Designing a minibinder against an antibiotic biosynthesis monooxygenase

The target was an antibiotic biosynthesis monooxygenase from Alphaproteobacteria, possibly a single domain of the protein. Its site spanned strands carrying Arg5, Ile7, Leu8, Asn10 and Arg87 to Trp91, the loop residue Ala86, and a helical region including Tyr67, Arg68, His73, Ile76, Gln77, Thr80 and Arg81.

Target sequence: MTVARVILINVPEENAIEAERVWKAQCAPLMARQQGCRSEKLMKSLDRPGLYISYAEWDSLEDIDRYRESTDHESIQSETRALQGARAVVWCYQIID

Starting binder, 63 residues: GYEDFNPEEREMYDSLMRKAPENPGMESDMVLAMMQYIKSAPEEKKERLNLVLDLFQEIVGQV

Predicted structure:
């Protein structure tokens, strides 16, 4: 079962360029190398400045749980901590074919 | 962090941390609810409330 993990990210407009750089340089590579992570893409809203989606496809919820308990996840949290005002909410979906 | 919060701020953080395990899988909903609460709060309180939410969000480890 493929799981789509959607992260809705809101960053204050003045911090958006730096947040984008941090995500691409630090966060995305760590996520992409996780066991069970098939892909990750950061999407920038064309309608609202500072609004992004990280869209990732995973093999299972178990793989996501393992990632969230990992030291790589701790590193991502450390990198995003410096992004003042950033907010993220996460939902997981089953892809229905 | 937590050591820098006054008693009211600590109680708010503790309440969030207490409710999180009682409502597994609702962490994003709690963040959204807190964001709405902060939006309607007095301007002079918003900075401190956002610091409380920053710490909660960090500990629950959503990303």
């Amino acid at each position: 079962m493929t799981v789509a993990r959607v992260i809705l990210i809101n960053v204050p407009e003045e911090n958006a360029i730096e947040a984008e750089r941090v995500w691409k340089a630090q966060c995305a590579p760590l996520m992409a190398r996780q066991q069970g992570c098939r892909s990750e893409k950061l999407m920038k809203s064309l309608d609202r400045p500072g609004l992004y989606i990280s869209y990732a496809e995973w093999d299972s919820l178990e793989d996501i749980d393992r990632y969230r308990e990992s030291t790589d996840h701790e590193s991502i949290q450390s990198e995003t901590r410096a992004l003042q005002g950033a907010r993220a909410v996460v939902w997981c979906y089953q892809i229905i074919d | 962090g937590y050591e820098d919060f006054n008693p009211e701020e600590r109680e708010m953080y503790d309440s969030l941390m207490r409710k999180a395990p009682e409502n597994p899988g609702m962490e994003s909903d709690m963040v959204l609810a807190m964001m709405q609460y902060i939006k309607s709060a007095p301007e002079e309180k918003k900075e401190r409330l956002n610091l409380v939410l920053d710490l909660f969000q960090e500990i629950v480890g959503q990303v």

The binder's second helix lay against the target's Arg87, Val89 and Trp91. Its third helix also met Arg87, and its C-terminal tail reached toward Arg5 and Arg68. All structures were models, and any gain, loss or preservation of binding was computed rather than measured. Each round mutated the best binder so far, called the template, and was compared with it.

In round 1, Asn50Asp + Leu53Val + Val60Pro gave a poorer predicted binder. All three positions lay in the third helix, where Asn50 had hydrogen-bonded to the target's Arg87, Leu53 had rested against it, and the backbone of Val60 had bonded to Arg68. The variant could not be placed reliably. Proline and valine both suit helices poorly, but no single mutation could be blamed.

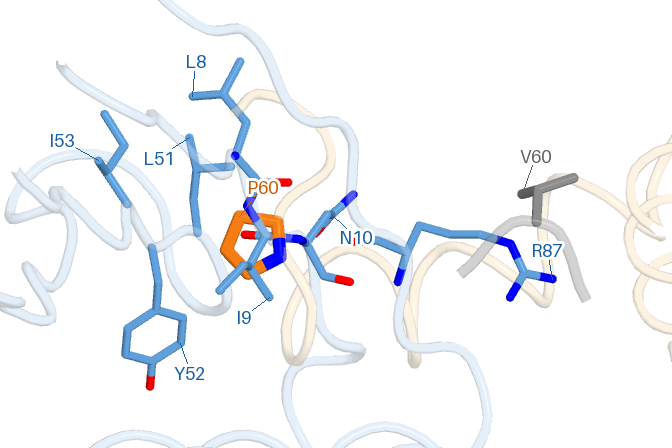
Val60Pro overlaid on the earlier pose, with the old side chain gray, the new one orange and target residues, including Leu8, Asn10 and Arg87, blue. These views use one predicted model apiece and draw its polar contacts as dashes; the text counts only contacts that most of the models share.

Round 2 tested Leu53Lys alone, and computed binding went down. The model found no dependable binding arrangement. Leucine had offered a neutral surface to the target's Arg87, so a positive charge there probably repelled the arginine. The starting binder remained the template.

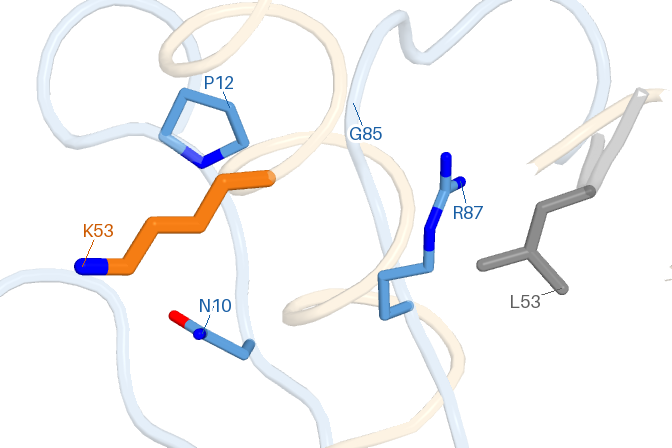
Leu53Lys overlaid on the earlier pose, near the target's Asn10 and Arg87.

Val60Tyr, in round 3, was superior by the score. The backbone bond from this position to the target's Arg68 disappeared, and the tyrosine made no lasting contact with the target. Instead, its neighbors rearranged: the binder's Gln62 took over from Gly61 in bonding to Arg68 and gave up its bonds to Arg5 and Ala88. The binder's Val31 and Gln57 gained, respectively, a contact and a hydrogen bond with Arg87. The benefit was presumably indirect, perhaps through the way the third helix led into the tail. This variant became the template.

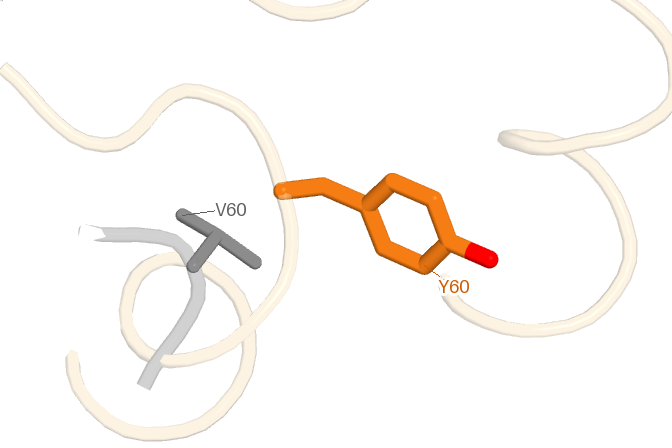
Val60Tyr, with no target residue near enough to be drawn.

Round 4 combined Asn50Glu + Gly61Asp + Val63Ala, and the modelled interaction got much weaker. Asn50 had bonded to the target's Arg87, Gly61 had no persistent partner, and Val63 now nestled among the target's Ile7, Ala88, Val89 and Val90. No trustworthy complex emerged. Less nonpolar surface at position 63 or less backbone freedom at 61 could have contributed, as could the altered partner for Arg87.

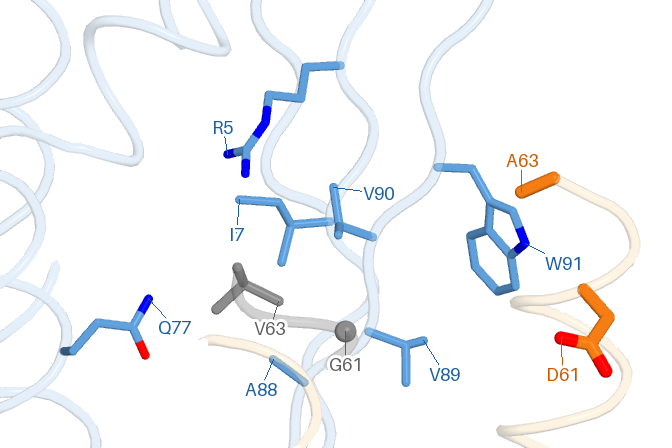
Val63Ala and Gly61Asp overlaid on the earlier pose, near the target's Arg5, Ile7, Gln77 and Ala88 to Trp91.

Leu32Lys + Gln57Asp + Val63Glu followed in round 5 and was far inferior by the score. Leu32, in the second helix, had covered the target's Val89 and Trp91, and Gln57, in the third, had bonded to Arg87 and the backbone of Ala88. The variant's placement was uncertain. Putting charges on two nonpolar patches and shortening a hydrogen-bonding side chain were all plausible costs, but they could not be separated.

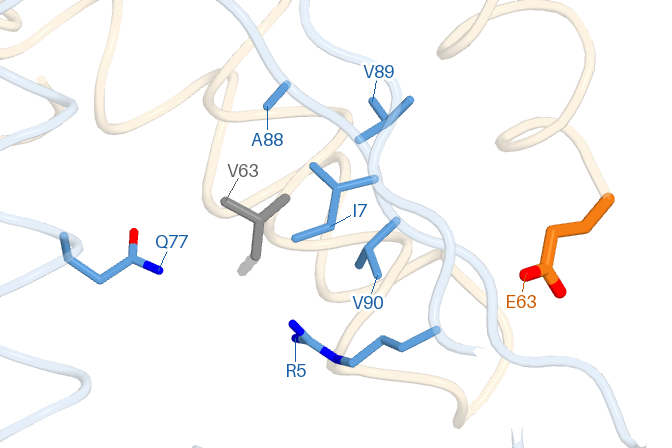
Val63Glu overlaid on the earlier pose, beside the target's Arg5, Ile7 and Ala88 to Val90.

In round 6, Met35Arg + Asn50Asp + Glu58Ile was predicted to destabilize the complex greatly. Met35, in the second helix, and Asn50 had both engaged the target's Arg87, while Glu58 only grazed Arg81 in this template. Without a reliable model, the new contacts were unknown. Arginine at 35 may have been repelled by Arg87, and a potentially complementary aspartate at 50 did not rescue the combination.

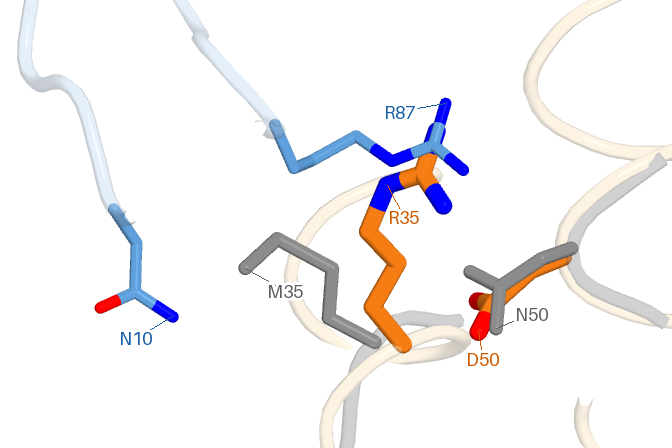
Met35Arg and Asn50Asp overlaid on the earlier pose, with the target's Asn10 and Arg87.

With Asn50Arg alone, in round 7, computed binding fell sharply. Asparagine had bonded to the target's Arg87 through both backbone and side chain, whereas the variant found no convincing placement. A long, positive side chain likely removed a hydrogen-bond acceptor and added repulsion. The acidic replacements had also fared poorly, though only alongside other mutations.

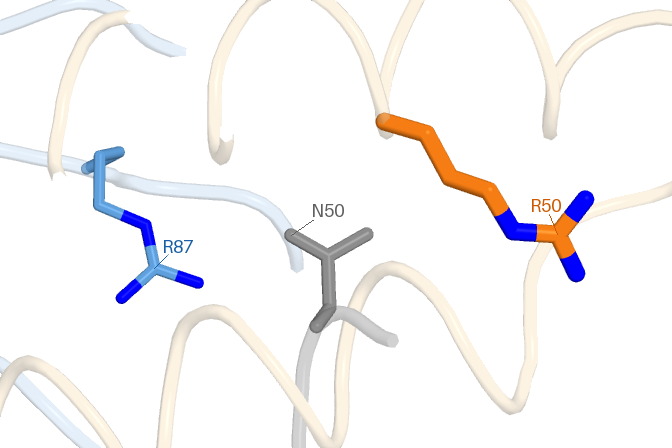
Asn50Arg overlaid on the earlier pose, next to the target's Arg87.

Round 8 brought Asp29Asn + Leu53Asn + Glu58Val, a much poorer predicted binder. Asp29, in the second helix, had only brushed the target's Trp91, and Glu58 had been similarly marginal at Arg81, while Leu53 lay against Arg87. The complex could not be modelled with confidence. Losing the leucine's nonpolar surface may have mattered, but the variant also removed two negative charges facing an arginine-rich site.

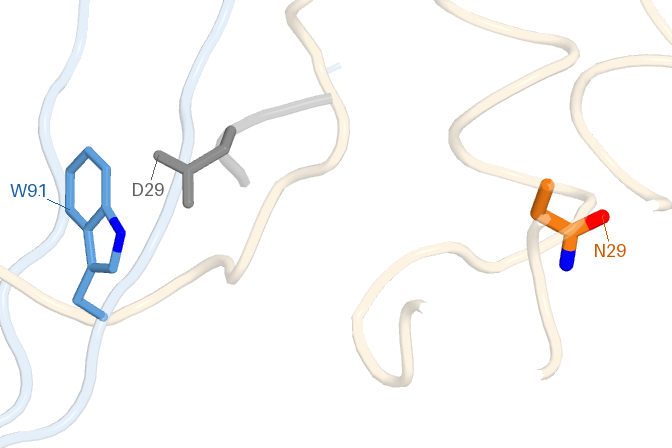
Asp29Asn overlaid on the earlier pose, beside the target's Trp91.

Val63Ser, in round 9, made the modelled interaction weaker. The terminal residue kept its backbone bond to the target's Arg5 and added one to His73, but lost the contacts valine had made with Ile7 and Ala88 to Val90. The binder shifted, and its Val31 left Arg87. An extra hydrogen bond apparently could not replace the nonpolar contact. The template still carried only Val60Tyr.

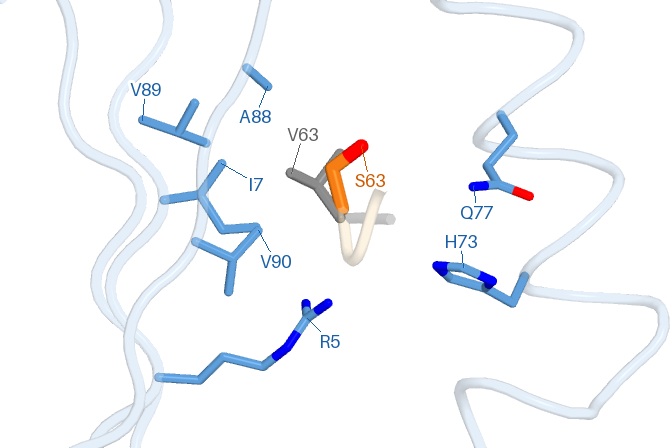
Val63Ser among the target's Arg5, Ile7, His73 and Ala88 to Val90.

In round 10, Val31Ile + Glu58Tyr + Gln62Asp was predicted to stabilize the complex. Where Gln62 had made a backbone bond to the target's Arg68, Asp62 formed salt bridges with Arg5 and Arg68, hydrogen-bonded to His73 and touched Val90. Tyr58 lay against Arg81, which glutamate had scarcely reached, and bonded to it through the backbone. Ile31, in the second helix, kept the contact with Val89 but not with Arg87.

Elsewhere, the binder's Met35 reached the target's Asn10, Gln57 traded its hydrogen bond to Arg87 for one to the Ala86 backbone, and Val63 moved over to Ile76, Gln77 and Thr80. A carboxylate between two arginines and an aromatic ring against a third both made chemical sense, although no mutation was isolated. All three entered the template.

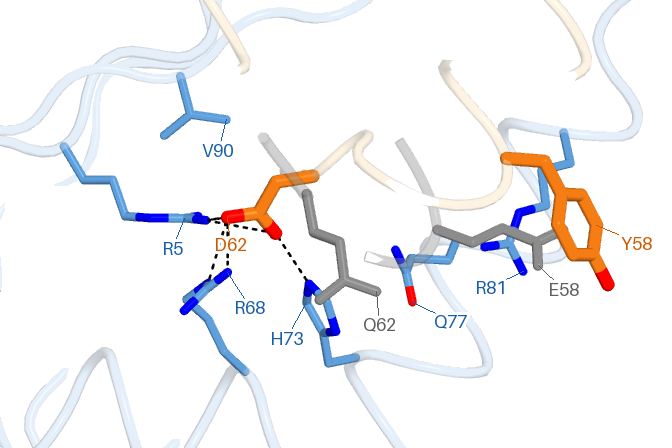
Gln62Asp and Glu58Tyr with the target's Arg5, Arg68, His73 and Arg81.

Round 11 tried Val63Gln, and it was greatly inferior by the score. Valine had fitted against the target's Ile76, Gln77 and Thr80, with its backbone bonded to Arg5, Tyr67 and His73. The glutamine variant had no reliable placement. As with serine, a polar side chain seemed a poor match for a partly nonpolar recess.

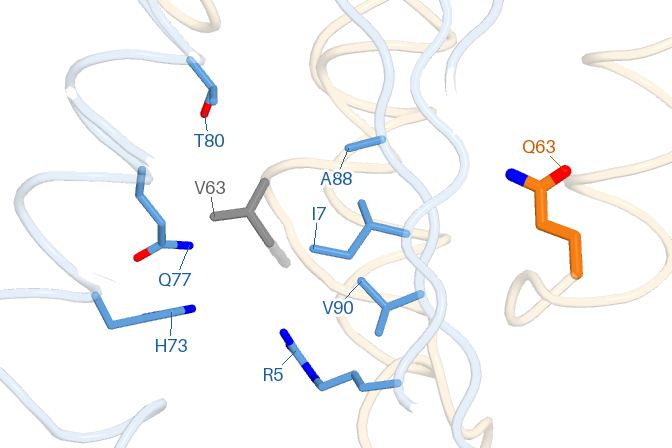
Val63Gln overlaid on the earlier pose, near the target's Arg5, Ile7, His73, Gln77 and Thr80.

Computed binding went down with Met35Glu in round 12. Methionine had leaned on the target's Asn10 and Arg87. Glutamate hydrogen-bonded to Asn10 and still touched Arg87, but formed no salt bridge. The cost of partly burying a charge may have outweighed the new bond.

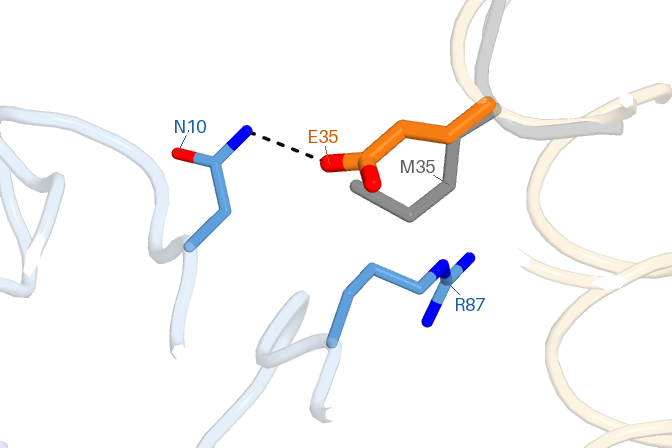
Met35Glu beside the target's Asn10 and Arg87.

Met35Asn, in round 13, was a poorer predicted binder. The shorter side chain hardly reached the target's Asn10 and Arg87, and the binder's Gly61 lost a backbone bond to Gln77. Together, the replacements at position 35 suggested that methionine's length and nonpolar character both mattered.

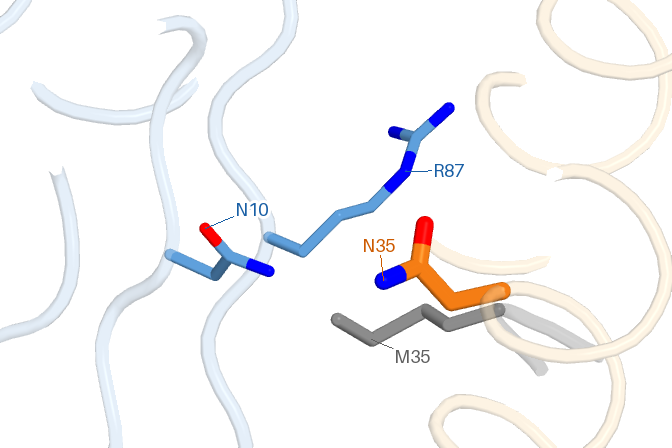
Met35Asn beside the target's Asn10 and Arg87.

In round 14, Val63Tyr left computed binding about the same. Tyrosine kept valine's backbone bonds, added one to the target's Gln77, and extended beyond Ile76 and Thr80 to Ile7, Ile9, Trp23 and Ala88. However, the binder's Met35 lost Asn10 and its Gln57 lost the bond to Ala88, perhaps offsetting these gains. The recess seemed to tolerate a large aromatic group, but the template kept valine.

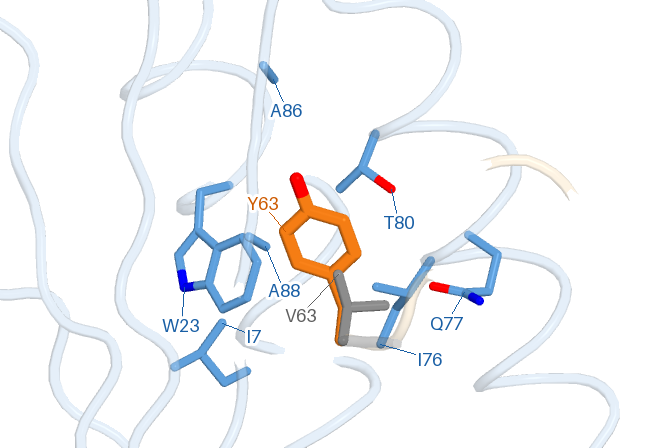
Val63Tyr among the target's Ile7, Trp23, Ile76, Thr80 and Ala88.

Round 15 introduced Leu32Tyr, and the modelled interaction got stronger. In this template leucine touched only the target's Trp91, whereas tyrosine spanned Leu8, Val89 and Trp91. The binder's Asp29 also gained a hydrogen bond to Trp91, although Ser28 lost contact with that residue and Met35 with Asn10. The broad ring probably covered this nonpolar strand surface more fully, and the mutation joined the template.

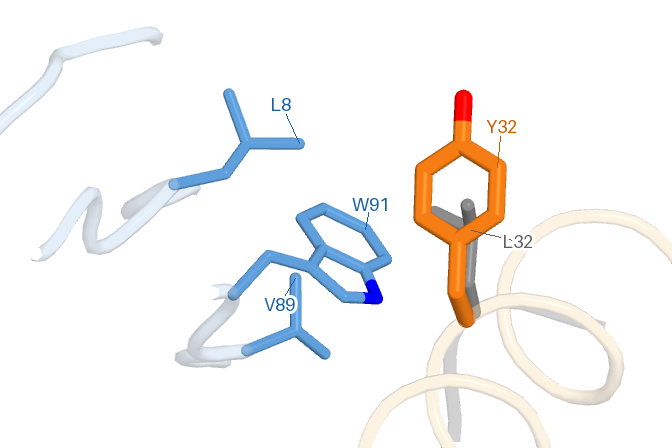
Leu32Tyr against the target's Leu8, Val89 and Trp91.

Pro21Ala, in round 16, was about equal by the score. Neither residue at this position in the first helix had sustained contact with the target, consistent with the lack of effect. Proline was retained.

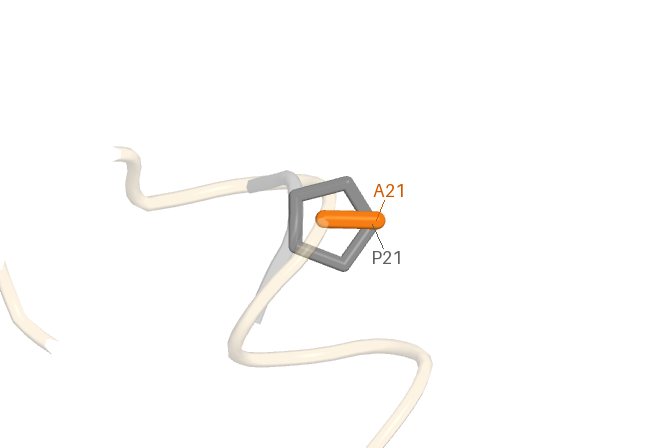
Pro21Ala, with no target residue within drawing range.

The best design overall was the template from round 15, carrying Val31Ile + Leu32Tyr + Glu58Tyr + Val60Tyr + Gln62Asp. It was a far better predicted binder than the start, and its interface was modelled with confidence.

Final binder: GYEDFNPEEREMYDSLMRKAPENPGMESDMIYAMMQYIKSAPEEKKERLNLVLDLFQYIYGDV

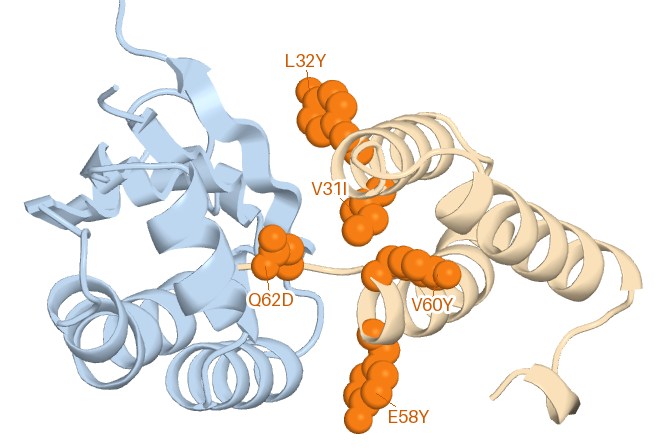
The final complex, with the target pale blue, the binder pale orange and side chains differing from the start as orange spheres.

The predictions favored nonpolar and aromatic cover for the target's Leu8, Val89 and Trp91, supplied by the binder's Ile31 and especially Tyr32, with Ser28 and Asp29 hydrogen-bonding alongside. Around the target's Arg87, they favored nonpolar Met35 and Leu53 and the amide of Asn50, while Asp54 supplied a salt bridge and Gln57 held the adjacent backbone. Toward the binder's C-terminus, they favored Tyr60, apparently indirectly, and valine or tyrosine at 63. Asp62, between the target's Arg5 and Arg68, and Tyr58, against Arg81, were supported only as part of a combination. The predictions disfavored positive charge near Arg87, polar replacements for Met35, and serine or glutamine at position 63, even where such a change added a hydrogen bond.